# Side-chain swaps in a minibinder against methyltransferase G

The target was ribosomal RNA small subunit methyltransferase G from Thiotrichales: MDIMKDKIRQALSELDILATEVQIDQWLDYLKLLEKWNKVYNMTAIKNIDEMLVKHLFDSLAVAKYIKGDSTVDVGTGGGLPGVVLAILYPQHQFTLVDSVGKKIMFLKNVKKSLSLNNINPLNTRIENLEGNFDNIISRAFSSVDTFYELCKHFLTEHNQMLAMKGRDLEERNLESLPLNIEKYSIKVPFLNAERNLIVIRKKL

The starting design was a 73-residue helical minibinder: MKPVTREQLLEASRETLAGIGDNPEFRRLTHRAYLSDDPDARFALVQIKDQLNAGASPENIAALFEILKDMLQ

This is the structural model for those sequences.
């Protein structure tokens, strides 16, 4: 417990994120809930909480500074990543957490109640069937940026952005011919020795 | 996920109580799930019943009840 909190404080310092002790407790409680449910429902491939700390929590916090405005949809949110992590950091920002798998949303409803997260809205639906206005469309769920764009482009306006959380080897040649502004950021995740990138997609003005 | 019907919930409660014996905490949680308005808690009780009927280990049943407890809190 205390060792994990110290690791969280170190990661927050490396990311220049200010957080309260309540928020640190909420992130730990979230990871404990995720670990508990993972034993029964296969919520994530990452089985132990020490790996979840780095590959889920710190991985999500590392992109926090790219969130703009007041509203975000997390597409294919799974166990709530990055959406729940960012919702704890930004309690005034509204997060819609979308997954087509019912047990994922069942878990997120439990997280919402257990942590009193009034700013998350878990939805069991397919993203192509959802309408709405979001300042950010974020996802960690897609192996292909092209697929993410094709499924979510109906949300994209002149005033918002799509955020694709990716590992290595990003090919966007099909998107390069479109009237889009595509930026790539190298993301340093505390305690992670692996390549991470964020692809930001906006309409070209 | 389709909502659990009242008939399904009653069946799940009865079969779960038969399957868990005299465990006071599990019996309490089963009763609370049966009375709950939370559709997810009702679904979790049906899952427990199905796993008991499939011969799931005591450890797996205990893990399912821990999740049900979280839903009911």
């Amino acid at each position: 417990m205390d060792i994990m909190k110290d690791k969280i404080r170190q990661a927050l310092s490396e990311l220049d994120i200010l957080a309260t002790e309540v928020q640190i407790d909420q992130w730990l409680d979230y990871l404990k809930l995720l670990e508990k449910w993972n034993k029964v429902y296969n919520m994530t491939a990452i089985k132990n909480i020490d790996e979840m700390l780095v590959k889920h929590l710190f991985d999500s916090l590392a992109v926090a500074k790219y969130i703009k405005g007041d509203s975000t949809v997390d597409v294919g949110t799974g166990g709530g990543l990055p959406g729940v992590v960012l919702a704890i950091l930004y309690p005034q920002h509204q997060f819609t957490l979308v997954d087509s798998v019912g047990k994922k949303i069942m878990f997120l409803k439990n997280v919402k109640k257990s942590l009193s997260l009034n700013n998350i809205n878990p939805l069991n639906t397919r993203i192509e069937n959802l309408e709405g206005n979001f300042d950010n469309i974020i996802s960690r769920a897609f192996s292909s940026v092209d697929t993410f764009y094709e499924l979510c482009k109906h949300f994209l306006t002149e005033h918002n952005q799509m955020l694709a959380m990716k590992g290595r080897d990003l090919e966007e040649r099909n998107l390069e011919s479109l009237p889009l502004n595509i930026e790539k950021y190298s993301i340093k995740v505390p305690f992670l020795n692996a390549e991470r990138n964020l692809i930001v997609i906006r309409k070209k003005l | 996920m389709k909502p659990v019907t009242r008939e399904q919930l009653l069946e799940a409660s009865r079969e779960t109580l038969a399957g868990i014996g005299d465990n006071p905490e599990f019996r309490r949680l089963t009763h609370r799930a049966y009375l709950s308005d939370d559709p997810d808690a009702r679904f979790a009780l049906v899952q427990i019943k199905d796993q008991l009927n499939a011969g799931a280990s005591p450890e797996n049943i205990a893990a399912l009840f821990e999740i049900l407890k979280d839903m009911l809190q």

The site lay on two helical stretches of the target. One carried Leu33, Lys36, Trp37, Lys39, Val40 and Tyr41, and the other Gly102, Lys103, Met106, Lys109, Asn110 and Lys113.

All structures and binding effects here were computed, not measured. Each design was built on and compared with the best so far, the working design. The starting design could not be placed reliably on the target.

## Q73V

Gln73, the binder's last residue, sat in a loop and had no assignable contacts. The Q73V variant's predicted grip was about the same as before. Its placement was still uncertain, leaving no contacts to interpret, and the swap was not kept.

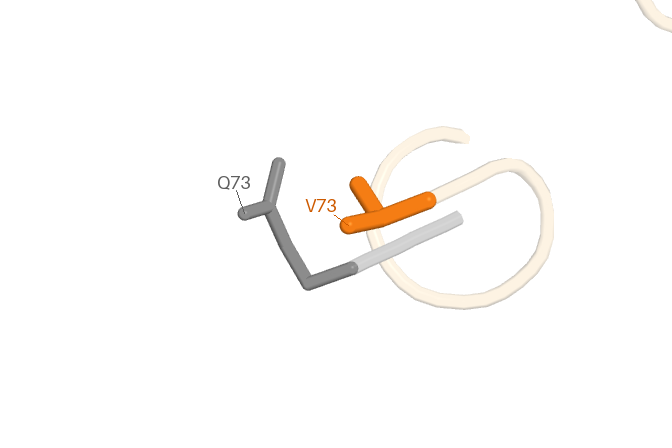
Q73V, with the old side chain gray and the new one orange; target residues, blue in the close-ups, are too distant to appear here. Throughout, dashed lines are the polar contacts of just the one model drawn; some don't hold up in repeat predictions, and the text doesn't count them.

## M71Q

Met71, in binder helix 4, likewise had no defined partners. M71Q was predicted to lower affinity and was dropped. This variant did not dock reliably either, so a cost from losing hydrophobic surface was only a guess.

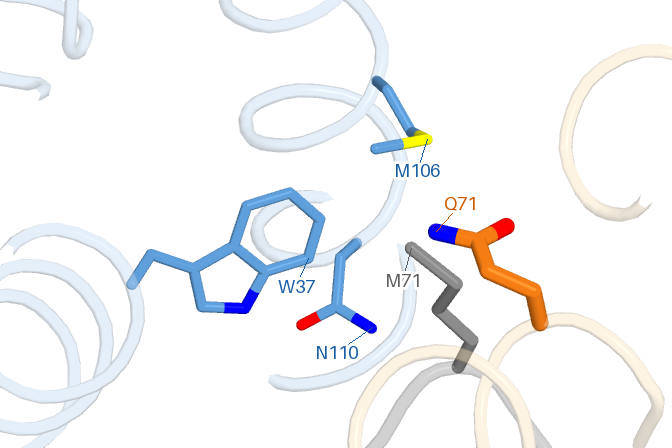
M71Q beside target Trp37, Met106 and Asn110.

## D40K

This swap reversed the charge of Asp40 in binder helix 3, whose contacts were also undefined. With D40K introduced, the modelled complex was weaker. No dependable structure explained why, and the starting design stood.

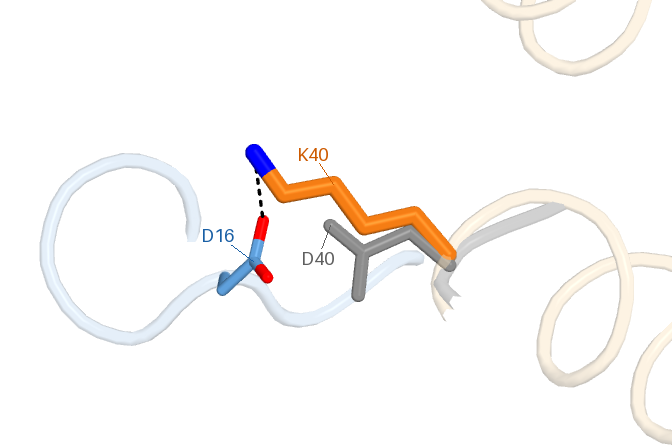
D40K near target Asp16, with the old binder laid onto the new pose.

## N60Y

Asn60, in binder helix 4, had no established partner. Given N60Y, binding was expected to improve, and this became the working design. The binder now had a defined placement, with Tyr60 against target Val40. The ring probably covered that hydrophobic side chain better than a small amide could.

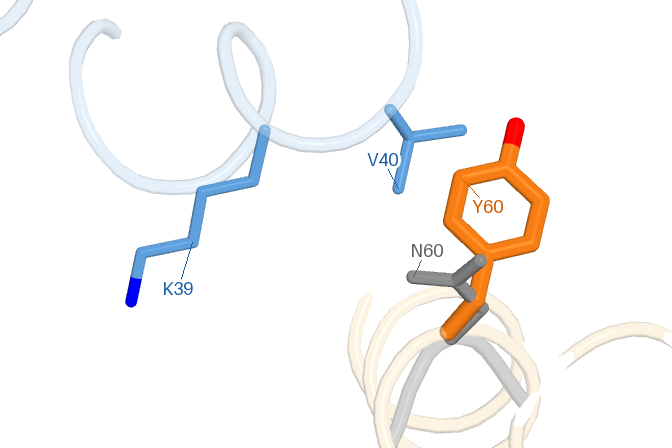
N60Y beside target Lys39 and Val40.

## D40I + I67A + L72E

Binder Asp40 lay against target Met106 and formed a salt bridge with Lys109. In helix 4, Ile67 touched target Lys36, Trp37 and Val40, while Leu72 only grazed target Lys113. The triple variant's predicted grip was far looser, and it was dropped. The binder no longer docked reliably. Losing a charge pair and hydrophobic bulk could have done that, but the swaps could not be judged separately.

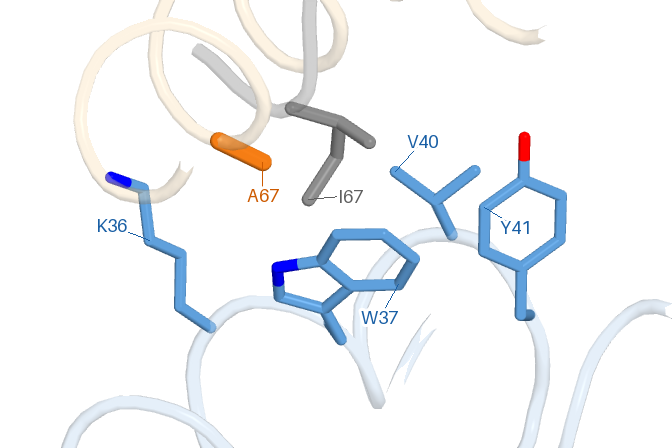
I67A laid onto the earlier design's pose, with target Lys36, Trp37, Val40 and Tyr41.

## I67Y

Here binder Ile67, nestled against target Lys36, Trp37 and Val40, was changed alone. I67Y was predicted to lower affinity sharply. The placement became uncertain, suggesting that the long, rigid ring did not fit where a compact branched chain had. Isoleucine stayed.

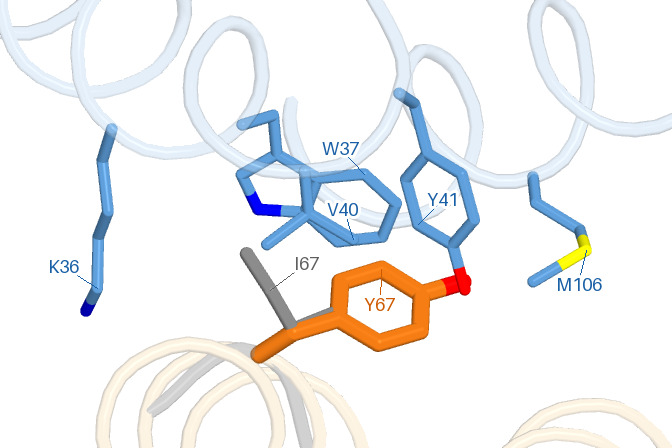
I67Y laid onto the earlier design's pose, with target Lys36, Trp37, Val40, Tyr41 and Met106.

## M71L

In the working design, Met71 rested on target Trp37 and Met106, and its backbone hydrogen-bonded to target Lys113. With M71L introduced, the modelled complex was tighter, and the swap was carried forward. Leucine kept the hydrophobic partners without the hydrogen bond. Being less flexible, it may have filled the space at a smaller entropic cost.

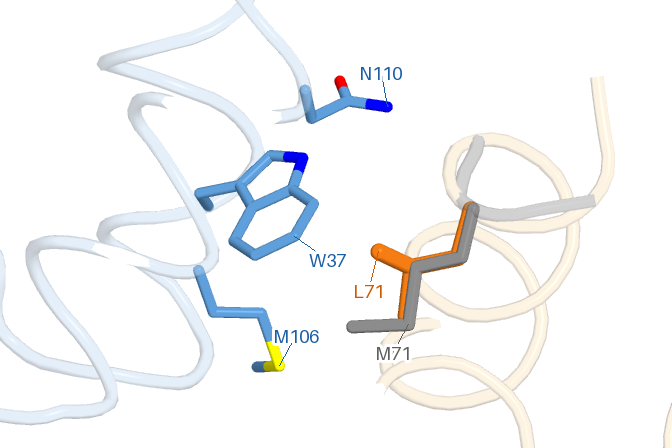
M71L beside target Trp37, Met106 and Asn110.

## Y60E + E66G + I67V

Along binder helix 4, Tyr60 touched target Val40, Glu66 formed a salt bridge with target Lys36, and Ile67 met target Lys36, Trp37, Val40 and Tyr41. Given these swaps, binding was expected to be greatly diminished, and none was kept.

Glu60 found no lasting partner, Gly66 offered only a backbone hydrogen bond to target Lys36, and Val67 reached just target Trp37 and Val40. Glycine may also have loosened the helix, but no single swap could be blamed.

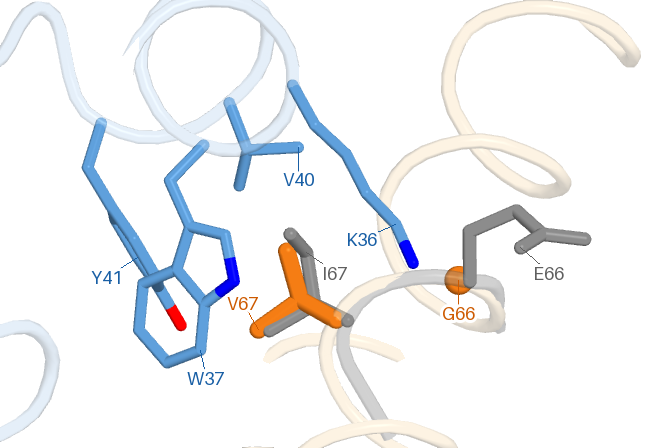
I67V and E66G beside target Lys36, Trp37, Val40 and Tyr41.

## L71F

Binder Leu71 sat against target Trp37 and Met106. The L71F variant's predicted grip was much looser, so leucine stayed. No reliable placement remained. Since phenylalanine is also hydrophobic, its size and flat shape were the likely trouble.

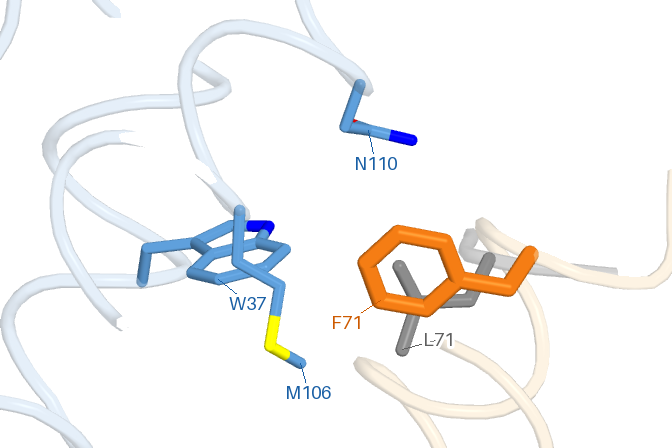
L71F beside target Trp37, Met106 and Asn110.

## L71P

The same leucine, touching target Trp37 and Met106, was next replaced by proline. L71P was predicted to lower affinity greatly and was dropped. Docking was again uncertain. Proline lacks a backbone amide hydrogen and may have distorted the end of helix 4.

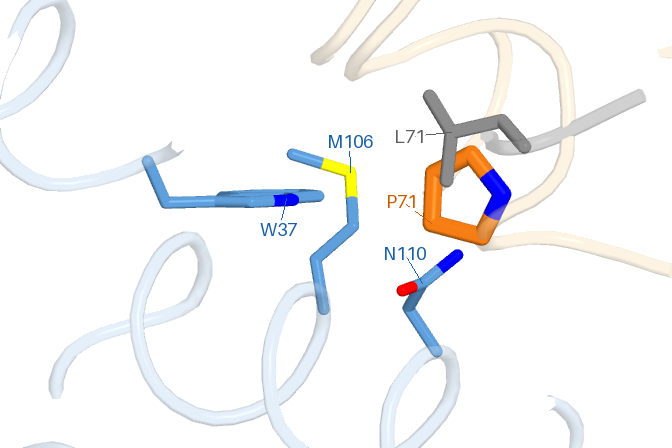
L71P beside target Trp37, Met106 and Asn110.

## A44Q

Ala44, in binder helix 3, made no consistent contact with the target. With A44Q introduced, the modelled complex was tighter, and this became the working design.

Gln44 lay against target Tyr41 and hydrogen-bonded to it. Binder Gln47 gave up those same interactions, and binder Ile67 lost touch with target Lys36. Position 44 may simply have given a glutamine a better approach to the tyrosine.

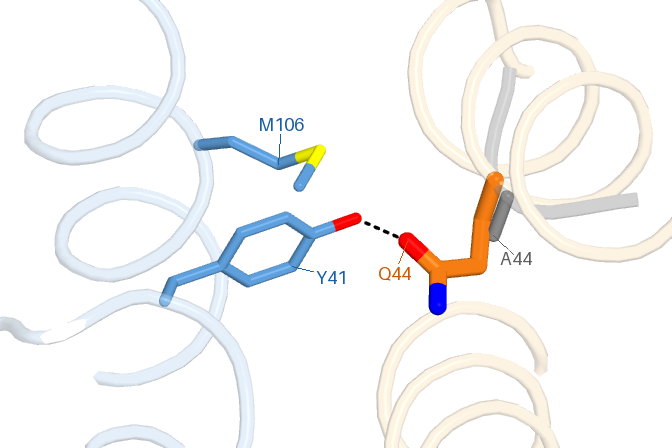
A44Q beside target Tyr41 and Met106.

## L64K

Leu64, in binder helix 4, leaned on target Val40. Given L64K, binding was expected to be much diminished, and the swap was dropped. The binder lost its defined placement, plausibly because burying a charge against valine is costly, especially near the target's own lysines.

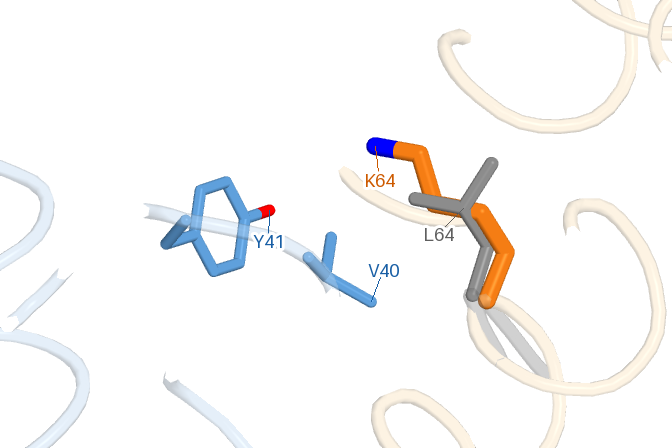
L64K beside target Val40 and Tyr41.

## R28S + F43W + L64M

Arg28, in binder helix 2, had no regular target partner. Phe43 in helix 3 touched target Met106, and Leu64 touched target Val40. This variant's predicted grip was tighter, and all three swaps entered the working design.

Ser28 stayed out of contact, Met64 kept target Val40, and Trp43 spanned target Tyr41, Lys103 and Met106. Binder Met1 also came against target Lys103, and binder Asp70 against target Trp37. The broader indole ring was a plausible source of the gain, but it was never tested alone.

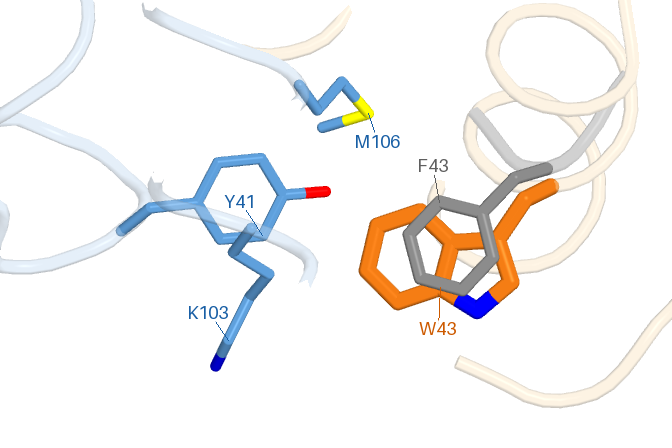
F43W beside target Tyr41, Lys103 and Met106.

## D70V

Asp70, in binder helix 4, lay against target Lys36 and Trp37, forming a salt bridge with the first and a hydrogen bond with the second. Its backbone also hydrogen-bonded to target Asn110. D70V was predicted to lower affinity steeply and was dropped.

Valine touched target Leu33 and Lys36, while binder Leu71 shifted from target Met106 to Asn110 and binder Met1 left target Lys103. Nonpolar contact apparently could not replace the polar network.

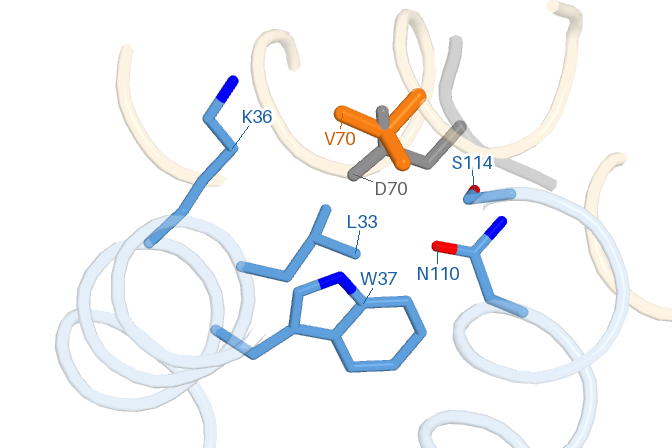
D70V beside target Leu33, Lys36, Trp37, Asn110 and Ser114.

## D40L

Binder Asp40 still touched target Met106 and paired with Lys109. With D40L introduced, the modelled complex was far weaker, so aspartate stayed.

Leucine met target Met106, Lys109 and Asn110, and gains elsewhere included a salt bridge from binder Asp38 to target Lys113. However, the bridge to Lys109 was gone, and binder Asp70 lost its hold on target Trp37 and Asn110. Those losses probably outweighed the gains, consistent with the earlier designs lacking Asp40.

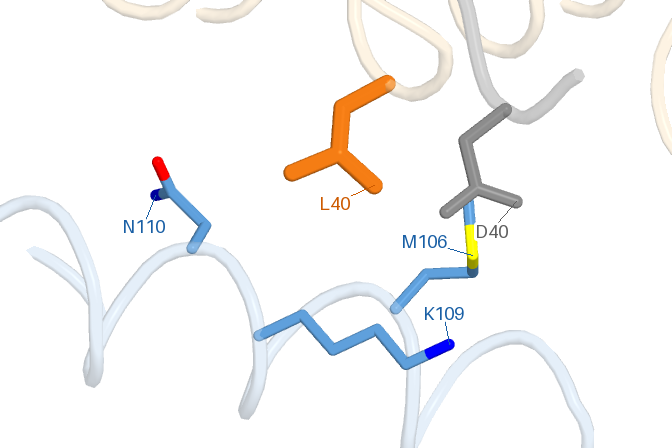
D40L beside target Met106, Lys109 and Asn110.

## D70F

This swap put a ring in place of binder Asp70, the partner of target Lys36, Trp37 and Asn110. Given D70F, binding was expected to be greatly diminished, and it was not kept.

Phenylalanine touched target Leu33, Asn110 and Ser114 but made none of the polar bonds. Binder Asp40 also lost its bridge to target Lys109, and Met1 its contact with target Lys103. As with valine, the missing carboxylate seemed the likely cause.

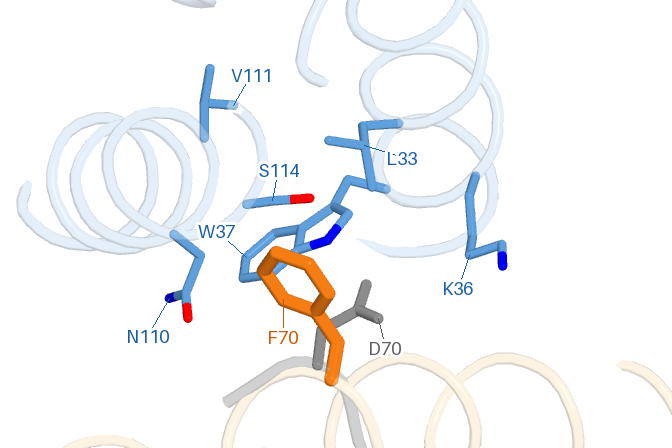
D70F beside target Leu33, Lys36, Trp37, Asn110, Val111 and Ser114.

## L71Y

Binder Leu71 still rested on target Trp37 and Met106. The L71Y variant's predicted grip was far looser, and leucine was retained.

Tyrosine kept both partners, reached target Asn110 and hydrogen-bonded to the backbone of Met106. Binder Asp70 gained contact with Asn110 but lost its close fit against target Lys36 and its hydrogen bond to Trp37. As with phenylalanine, the ring was probably too bulky, here disturbing its neighbour.

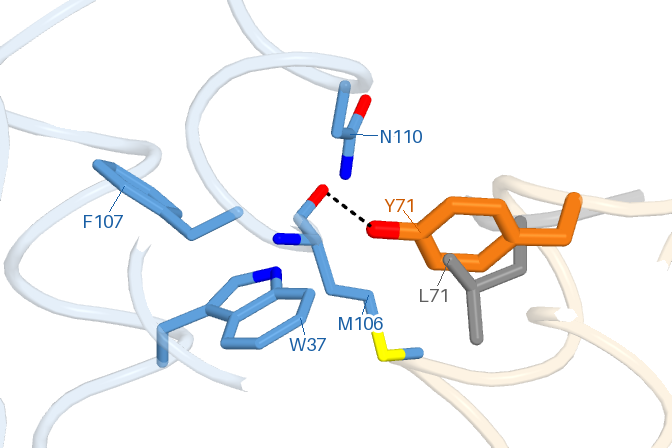
L71Y beside target Trp37, Met106, Phe107 and Asn110.

## The final design and what the target wants

The best design carried R28S + F43W + A44Q + N60Y + L64M + M71L. It had a confidently modelled interface and was predicted to bind far better than the start.

Its sequence was: MKPVTREQLLEASRETLAGIGDNPEFRSLTHRAYLSDDPDARWQLVQIKDQLNAGASPEYIAAMFEILKDLLQ

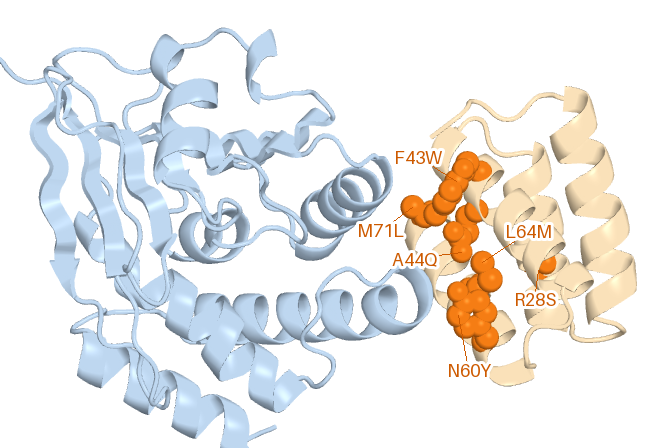
The final complex, with the target pale blue, the binder pale orange and side chains that differ from the start as orange spheres.

The predictions favored a hydrophobic face on binder helices 3 and 4. Tyr60 and a nonpolar residue at 64 covered target Val40, Ile67 fitted against target Trp37, Val40 and Tyr41, and Leu71 met target Trp37 and Met106. Gln44 supplied a hydrogen bond to target Tyr41. Trp43 reached across both target stretches, although it was supported only in combination. Acidic side chains were favored at 40 and 70, paired with target Lys109 and Lys36 respectively.

The predictions argued against aromatic rings at 67 or 71, proline or glutamine at 71, lysine at 40 or 64, and hydrophobic replacements for either aspartate. Extra contact did not help predicted binding when it came at the expense of those aspartates' interactions.